# Side-chain replacements in a nanobody directed at a Methanosarcina RNA-binding protein

A helical glutamine sits where the three CDR loops of the starting nanobody converge on the target, an RNA-binding protein from Methanosarcina. The same helix carries a lysine and several aliphatic residues, and neighbouring strands extend the site.

Target sequence, possibly one domain of the protein: MPIETYLIKVAETATALQVQGILKAVLGSGGRIEMVAGRTIIASLDSSSAEIVRKTQGVALAGGINFRGRKVPKIVKKVSDEKQAGS

Starting nanobody (VHH): DVQLVESGGGLVQAGGSLRLSCAASGFTTNDRLMYWGRQAPGKGREWVSGIFIGQGDTYYASSVKGRFTISRDNAKNTLYLQMNNLKPEDTALYYCATIAIYSGGGVTILIYWGQGTQVTVSS

The two are predicted to dock like this:
Amino acid sequence: MPIETYLIKVAETATALQVQGILKAVLGSGGRIEMVAGRTIIASLDSSSAEIVRKTQGVALAGGINFRGRKVPKIVKKVSDEKQAGS
Amino acid sequence: DVQLVESGGGLVQAGGSLRLSCAASGFTTNDRLMYWGRQAPGKGREWVSGIFIGQGDTYYASSVKGRFTISRDNAKNTLYLQMNNLKPEDTALYYCATIAIYSGGGVTILIYWGQGTQVTVSS
Repeated sequence: MPIETYLIKVAETATALQVQGILKAVLGSGGRIEMVAGRTIIASLDSSSAEIVRKTQGVALAGGINFRGRKVPKIVKKVSDEKQAGS
Repeated sequence: DVQLVESGGGLVQAGGSLRLSCAASGFTTNDRLMYWGRQAPGKGREWVSGIFIGQGDTYYASSVKGRFTISRDNAKNTLYLQMNNLKPEDTALYYCATIAIYSGGGVTILIYWGQGTQVTVSS
């Protein structure tokens, strides 16, 4: 199965435990976490793994983002690319 | 505030071993995902291994399973990666990271990264 980039939106009402469960689903499937910002997780997954993640509690949305005109950072400098912890 | 400092990288022959350390400060480690990633030239970032601190669950990428072991020392607030039977393909900048999850009025997820430590495996 080809690996694609997925946008995973976490529900605003999700608990910390549910967020941990989402992260476990991504990592347990052999996926990668590419970015995290607020309630958005960008991950590399195959389609079968993405379906498992979509069904995980606390997920509001999980969809592929490489094919519909949406820009997805491929290799964004992570040295300074995520926001500094909210100072 | 949150600070992650990696050490233990270096040059090693194929088949050798290294132990990486990640010293963490500025937060409690309870109920967190801490993990090791790596970035080799031309391959992008690769997830390597993680541990959920509160539950102790560990995870490994298939490429390192059986060769790498993640662990931690709660007294020293330090994450380790024992890397055995190293291969040239393991050459990369290795970094540790933690994901902080805040809840209360709505969930917010932040990630913090270390600067990384270079591991080079010669054939």

All structures and binding outcomes here are computed predictions, not measurements. Numbering runs sequentially along each chain and follows no antibody scheme. Every replacement is in the binder, and each variant is compared with the working design, the best design up to that point.

## 1. V107K

Lysine replaces V107 in CDR3, which rests against target E12 and R39 and shares a backbone hydrogen bond with E12. When binding is assessed, the variant is predicted to bind far less strongly than the starting design. No reliable pose emerges, so the cause is uncertain, but a long cationic side chain may fit poorly beside target R39.

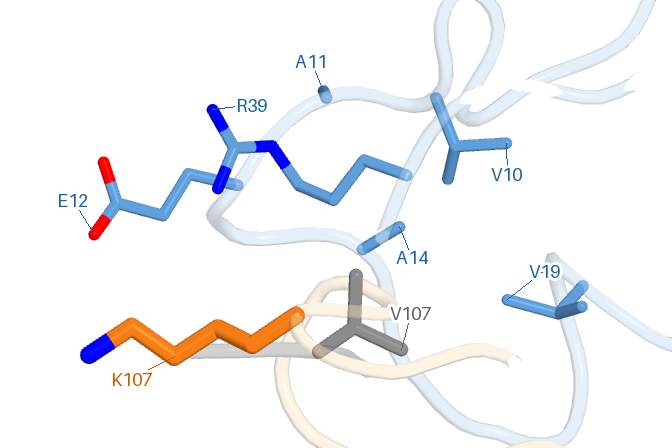
V107K laid onto the earlier pose, with the old side chain gray, the new one orange, and target residues including E12, V19 and R39 blue. Throughout, dashed lines are the polar contacts of just the one model drawn; the text follows the consensus of the predictions, so the two can differ.

## 2. V107F

The same valine, next to target E12 and R39, becomes phenylalanine. This amounts to a large downgrade in predicted binding. Again the binder cannot be placed with confidence. Since an uncharged ring also fares badly, limited space is a plausible explanation.

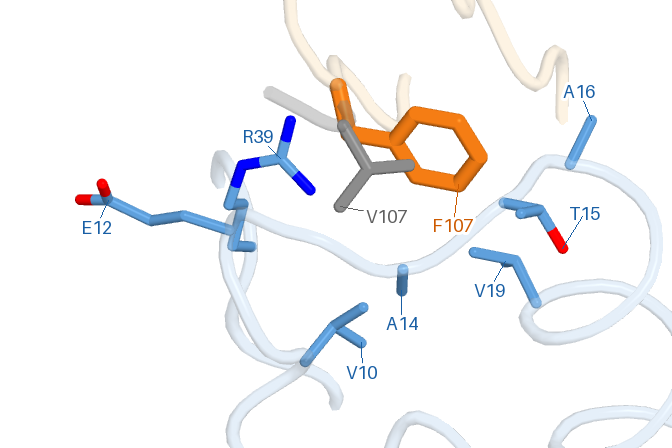
V107F with target residues including E12, A14, V19 and R39.

## 3. G54D

Aspartate replaces G54, a CDR2 residue with no persistent target contact. On evaluation, this binder is expected to bind far more strongly, and it becomes the working design. D54 only grazes target Q20, but binder D31 gains packing against target A16 and a side-chain hydrogen bond to Q20. The benefit may therefore be partly indirect, with loss of a flexible glycine steadying the loops.

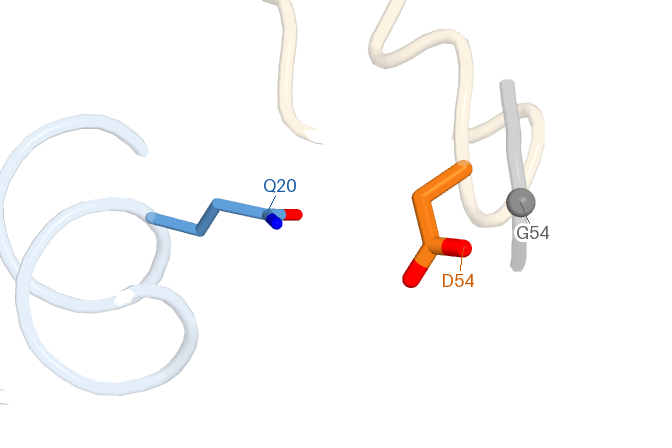
G54D with target Q20.

## 4. Y59I

Y59 in CDR2, which lies across target K24, L27 and G28, becomes isoleucine. Against the working design, the variant's predicted binding is judged worse. The pose shifts, and I59 reaches target K24 and L27 but not G28. A shorter, branched side chain probably covers this end of the helix less well than a flat ring.

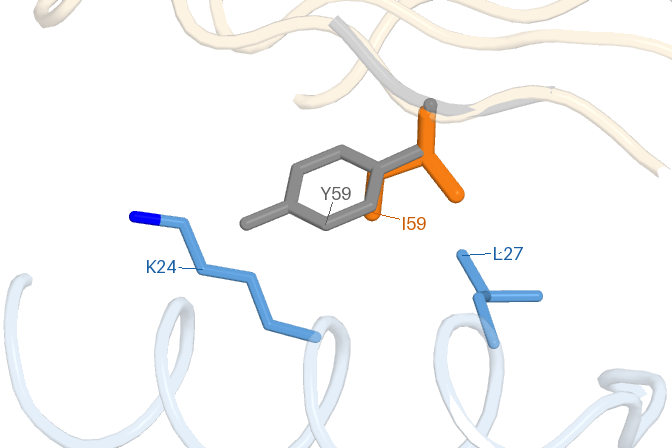
Y59I with target K24 and L27, the old binder laid onto the new pose.

## 5. D57R

Arginine replaces D57 in CDR2, which packs against target K24 and forms a salt bridge with it. In models of the complex, the variant binds far less favorably. R57 finds no stable partner, binder D31 loses its contacts with target A16 and Q20, and binder F52 leaves Q20. Repulsion from the lysine likely disturbs the wider grip on the helix.

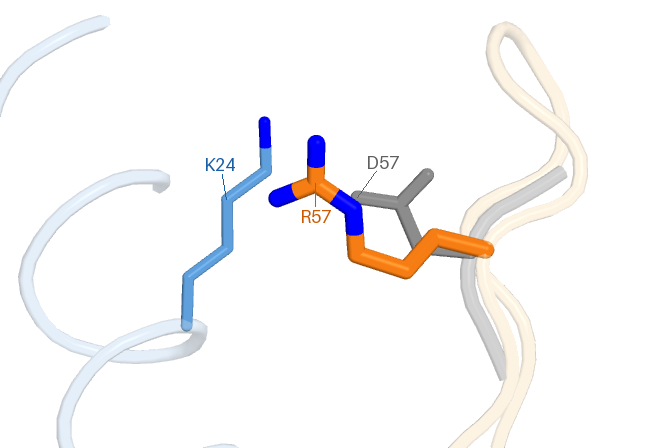
D57R with target K24, the old binder laid onto the new pose.

## 6. I53L and D57E

In CDR2, leucine replaces I53, which has no steady contact, and glutamate replaces D57, the partner of target K24. Assessed for binding, the variant is predicted to hold the target less strongly. E57 keeps the packing and salt bridge and L53 remains unengaged, but binder Q55 loses its hydrogen bond to target K24. The longer acid may disturb the arrangement around the lysine, although neither replacement is tested alone.

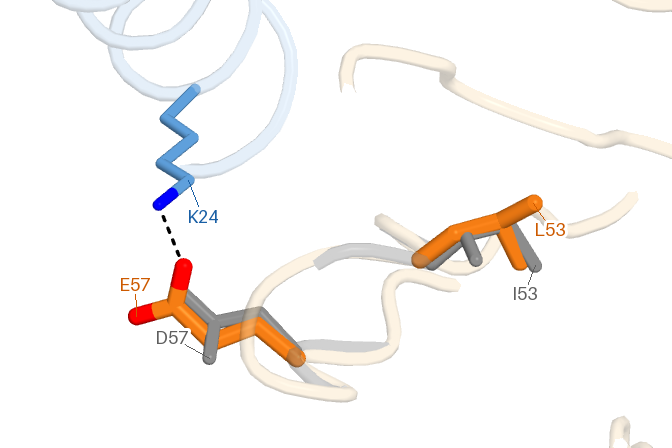
I53L and D57E with target K24, the old binder laid onto the new pose.

## 7. D31R

D31 in CDR1, which touches target A16 and hydrogen-bonds to Q20, becomes arginine. This is an upgrade to predicted binding, and R31 joins D54 in the working design. R31 keeps both interactions and adds packing against target L17 and Q20. In the shifted pose, binder V107 reaches target V19 and binder I109 packs against target G38. Arginine's length probably lets it lie along the helix while still hydrogen-bonding.

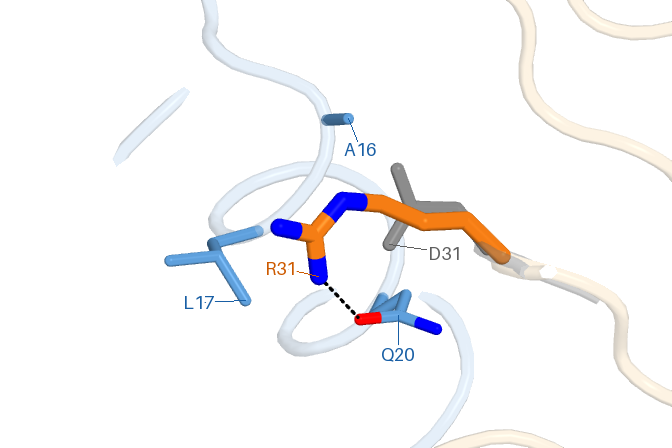
D31R with target A16, L17 and Q20, the old binder laid onto the new pose.

## 8. F52S

Serine replaces F52 in CDR2, whose ring covers target Q20, L23, K24 and L27. Compared with the working design, computed binding is judged far worse. No dependable pose is obtained. A small polar side chain presumably cannot supply the broad nonpolar surface that the ring presents to the helix.

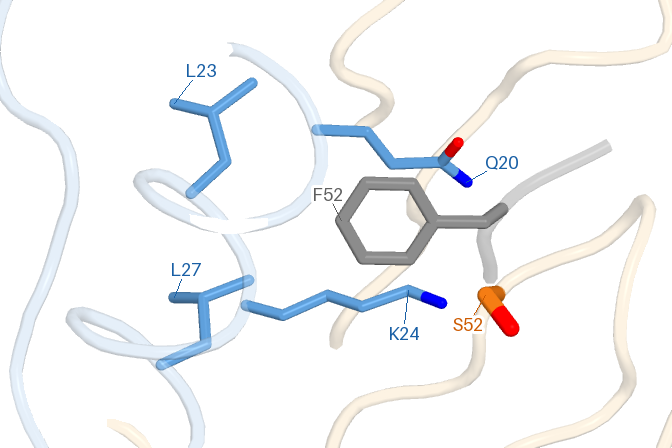
F52S with target Q20, L23, K24 and L27.

## 9. R31G and Y102R

Glycine replaces R31, which contacts target A16, L17 and Q20, while arginine replaces Y102 in CDR3, which rests on target Q84. In the modelled complex, this variant binds far less favorably.

G31 offers only a backbone hydrogen bond to target Q20, and R102 has no lasting contact. The pose shifts, and despite new contacts with target E12 and L23, binder D54 and I101 lose their interactions with Q20. A looser hold on the glutamine may explain the result, but either replacement could contribute.

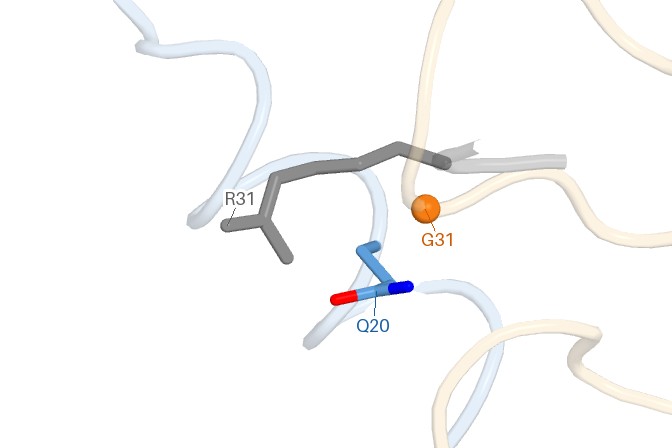
R31G with target Q20, the old binder laid onto the new pose.

## 10. I109L and I111R

In CDR3, I109 becomes leucine and I111 becomes arginine. The former contacts target V19, V36, G38 and I41, and the latter target V36. On evaluation, this binder is predicted to bind more strongly, and both replacements are carried forward.

L109 retains target V19, V36 and I41 and a backbone hydrogen bond with G38, while R111 hydrogen-bonds to the backbone of target E34. As the pose shifts, binder T108 meets target G38 and binder R31 leaves target L17. CDR3 may sit better along the strands, though neither replacement can be credited alone.

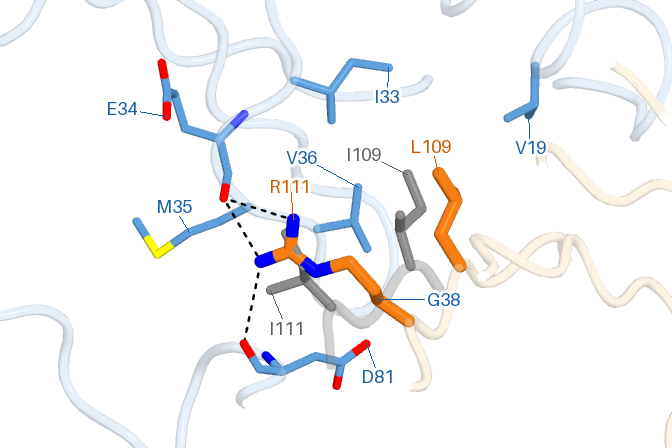
I109L and I111R with target residues including V19, E34, V36 and G38.

## 11. R111L

Leucine replaces R111, which donates a hydrogen bond to the backbone of target E34. In the binding assessment, the variant is predicted to bind about as strongly as the working design, which keeps R111. L111 only brushes target E34, M35, V36 and S80. The hydrogen bond thus appears dispensable, perhaps because light nonpolar contact compensates.

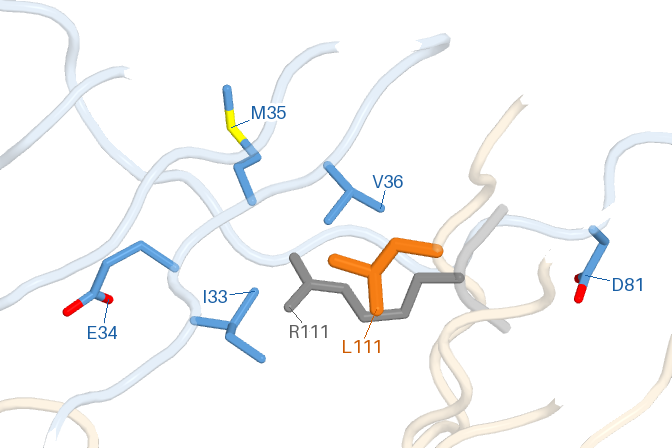
R111L with target residues including E34, M35 and V36.

## 12. R111V

The same arginine, bonded to the target E34 backbone, now becomes valine. This counts as a downgrade to predicted binding. V111 packs against target V36, but the pose moves and binder T108 loses target G38. Because leucine is tolerated, valine's shortness or β-branching is a likelier cause than the missing charge.

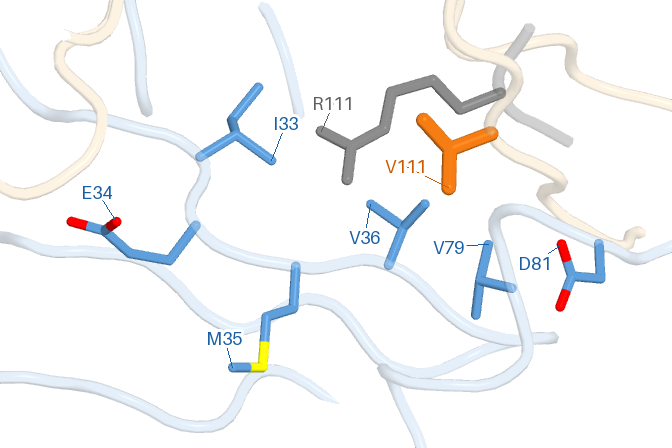
R111V with target residues including E34, M35 and V36.

## 13. D54G and Y112N

D54, which now hydrogen-bonds to target Q20, returns to glycine, and Y112, a CDR3 residue without steady contact, becomes asparagine. Once evaluated, this binder is expected to bind far more weakly.

Neither new residue engages the target. The pose shifts, and binder R45 gains a salt bridge to target E34, but binder R31 and V107 lose packing against target Q20 and A14, respectively. Variant 3 points to glycine as a likely cause, although Y112N may also matter.

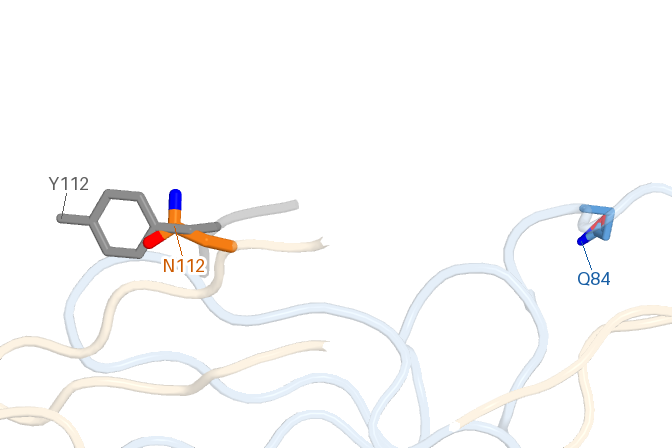
Y112N with target Q84.

## 14. V107Y

Tyrosine replaces V107, which in the working design sits among target A14, V19 and R39. Set against that design, the variant's modelled binding is judged far worse. Y107 keeps target A14 and V19 and reaches V10, but loses R39. Together with the lysine and phenylalanine variants, this suggests a site suited to a compact side chain.

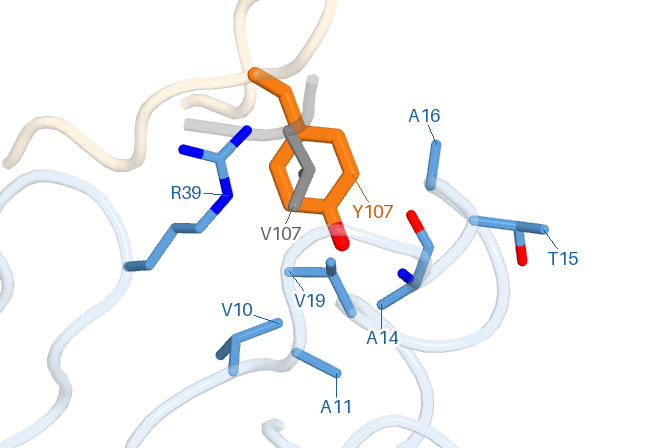
V107Y with target residues including V10, A14, V19 and R39.

## 15. L110Y

L110 in CDR3, in only marginal contact with target V36, becomes tyrosine. In the computed complex, the variant binds about as favorably as the working design, so L110 stays. Y110 rests against target K83, in a loop near the end of the chain. This contact may be too peripheral to add much.

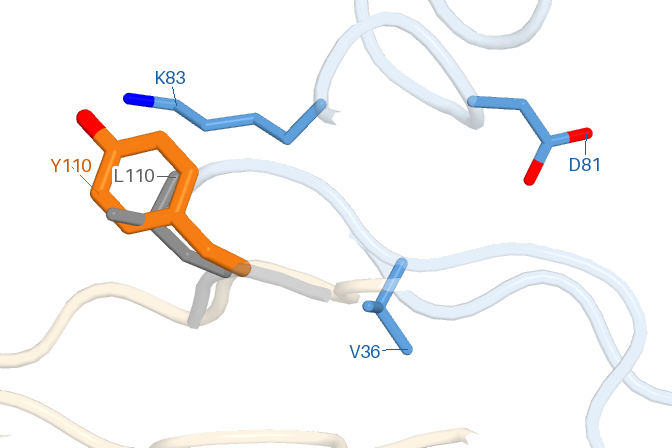
L110Y with target V36, D81 and K83.

## 16. D54K

Lysine replaces D54, a hydrogen-bond partner of target Q20. Assessed against the target, the variant is predicted to bind less strongly than the working design. K54 makes no consistent contact, and target K24 loses both its hydrogen bond with binder Q55 and its packing with binder D57. A positive charge probably suits neither the glutamine contact nor a loop that surrounds a target lysine.

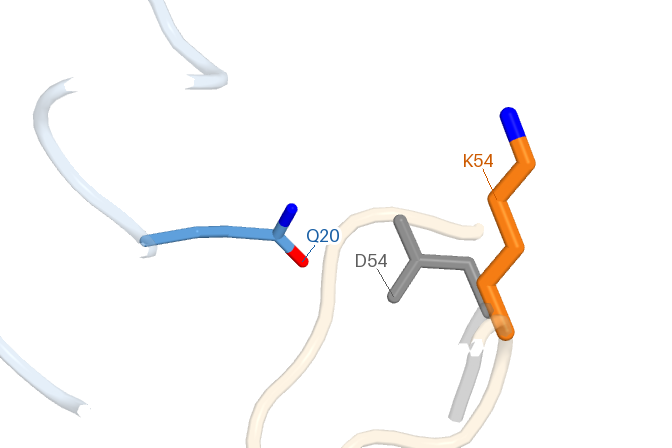
D54K with target Q20.

## 17. D57L and Y59D

Leucine replaces D57, salt-bridged to target K24, and aspartate replaces Y59, which covers target K24, L27 and G28. The pair is a downgrade to predicted binding. L57 still touches target K24 but cannot pair with its charge, while D59 trades the helix contacts for a salt bridge to target R32. The new ion pair apparently does not offset the combined losses.

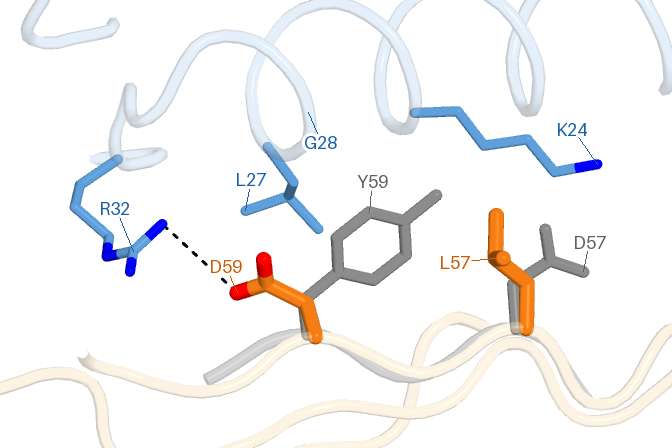
D57L and Y59D with target K24, L27, G28 and R32.

## The highest-ranked design

Variant 10 ranks best overall. It carries D31R, G54D, I109L and I111R, has a confidently modelled interface, and is predicted to bind far more strongly than the starting design.

Final sequence: DVQLVESGGGLVQAGGSLRLSCAASGFTTNRRLMYWGRQAPGKGREWVSGIFIDQGDTYYASSVKGRFTISRDNAKNTLYLQMNNLKPEDTALYYCATIAIYSGGGVTLLRYWGQGTQVTVSS

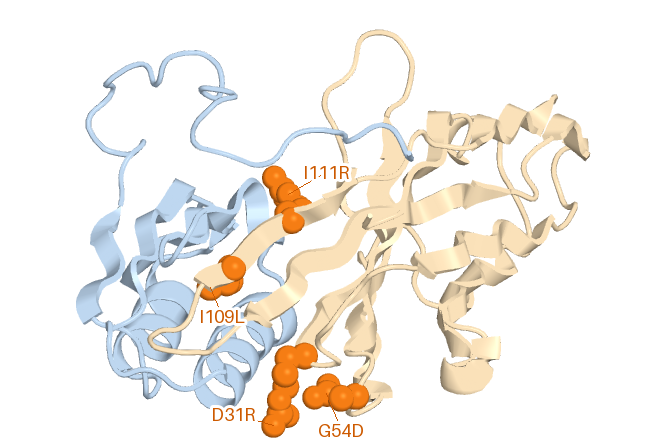
The final complex, with the target pale blue, the binder pale orange, and side chains that differ from the start as orange spheres.

## What this target wants from a binder

Along the target helix, the predictions favor aromatic packing bordered by matched polar groups. Binder F52 and Y59 cover the surface from target Q20 to G28. Target Q20 is best served by a long hydrogen-bonding side chain at binder position 31 and aspartate at 54, while target K24 pairs with binder D57 and Q55.

Toward the strands, the favored design presents aliphatic CDR3 side chains: compact V107 against target A14, V19 and R39, and L109 against target V19, V36 and I41, with its backbone bonded to G38. Binder position 110 accepts leucine or tyrosine, and 111 accepts arginine or leucine.

The predictions disfavor long or bulky residues at binder position 107, positive charge at 54 or 57, glycine at 54, valine at 111, and loss of the aromatic ring at 52 or 59.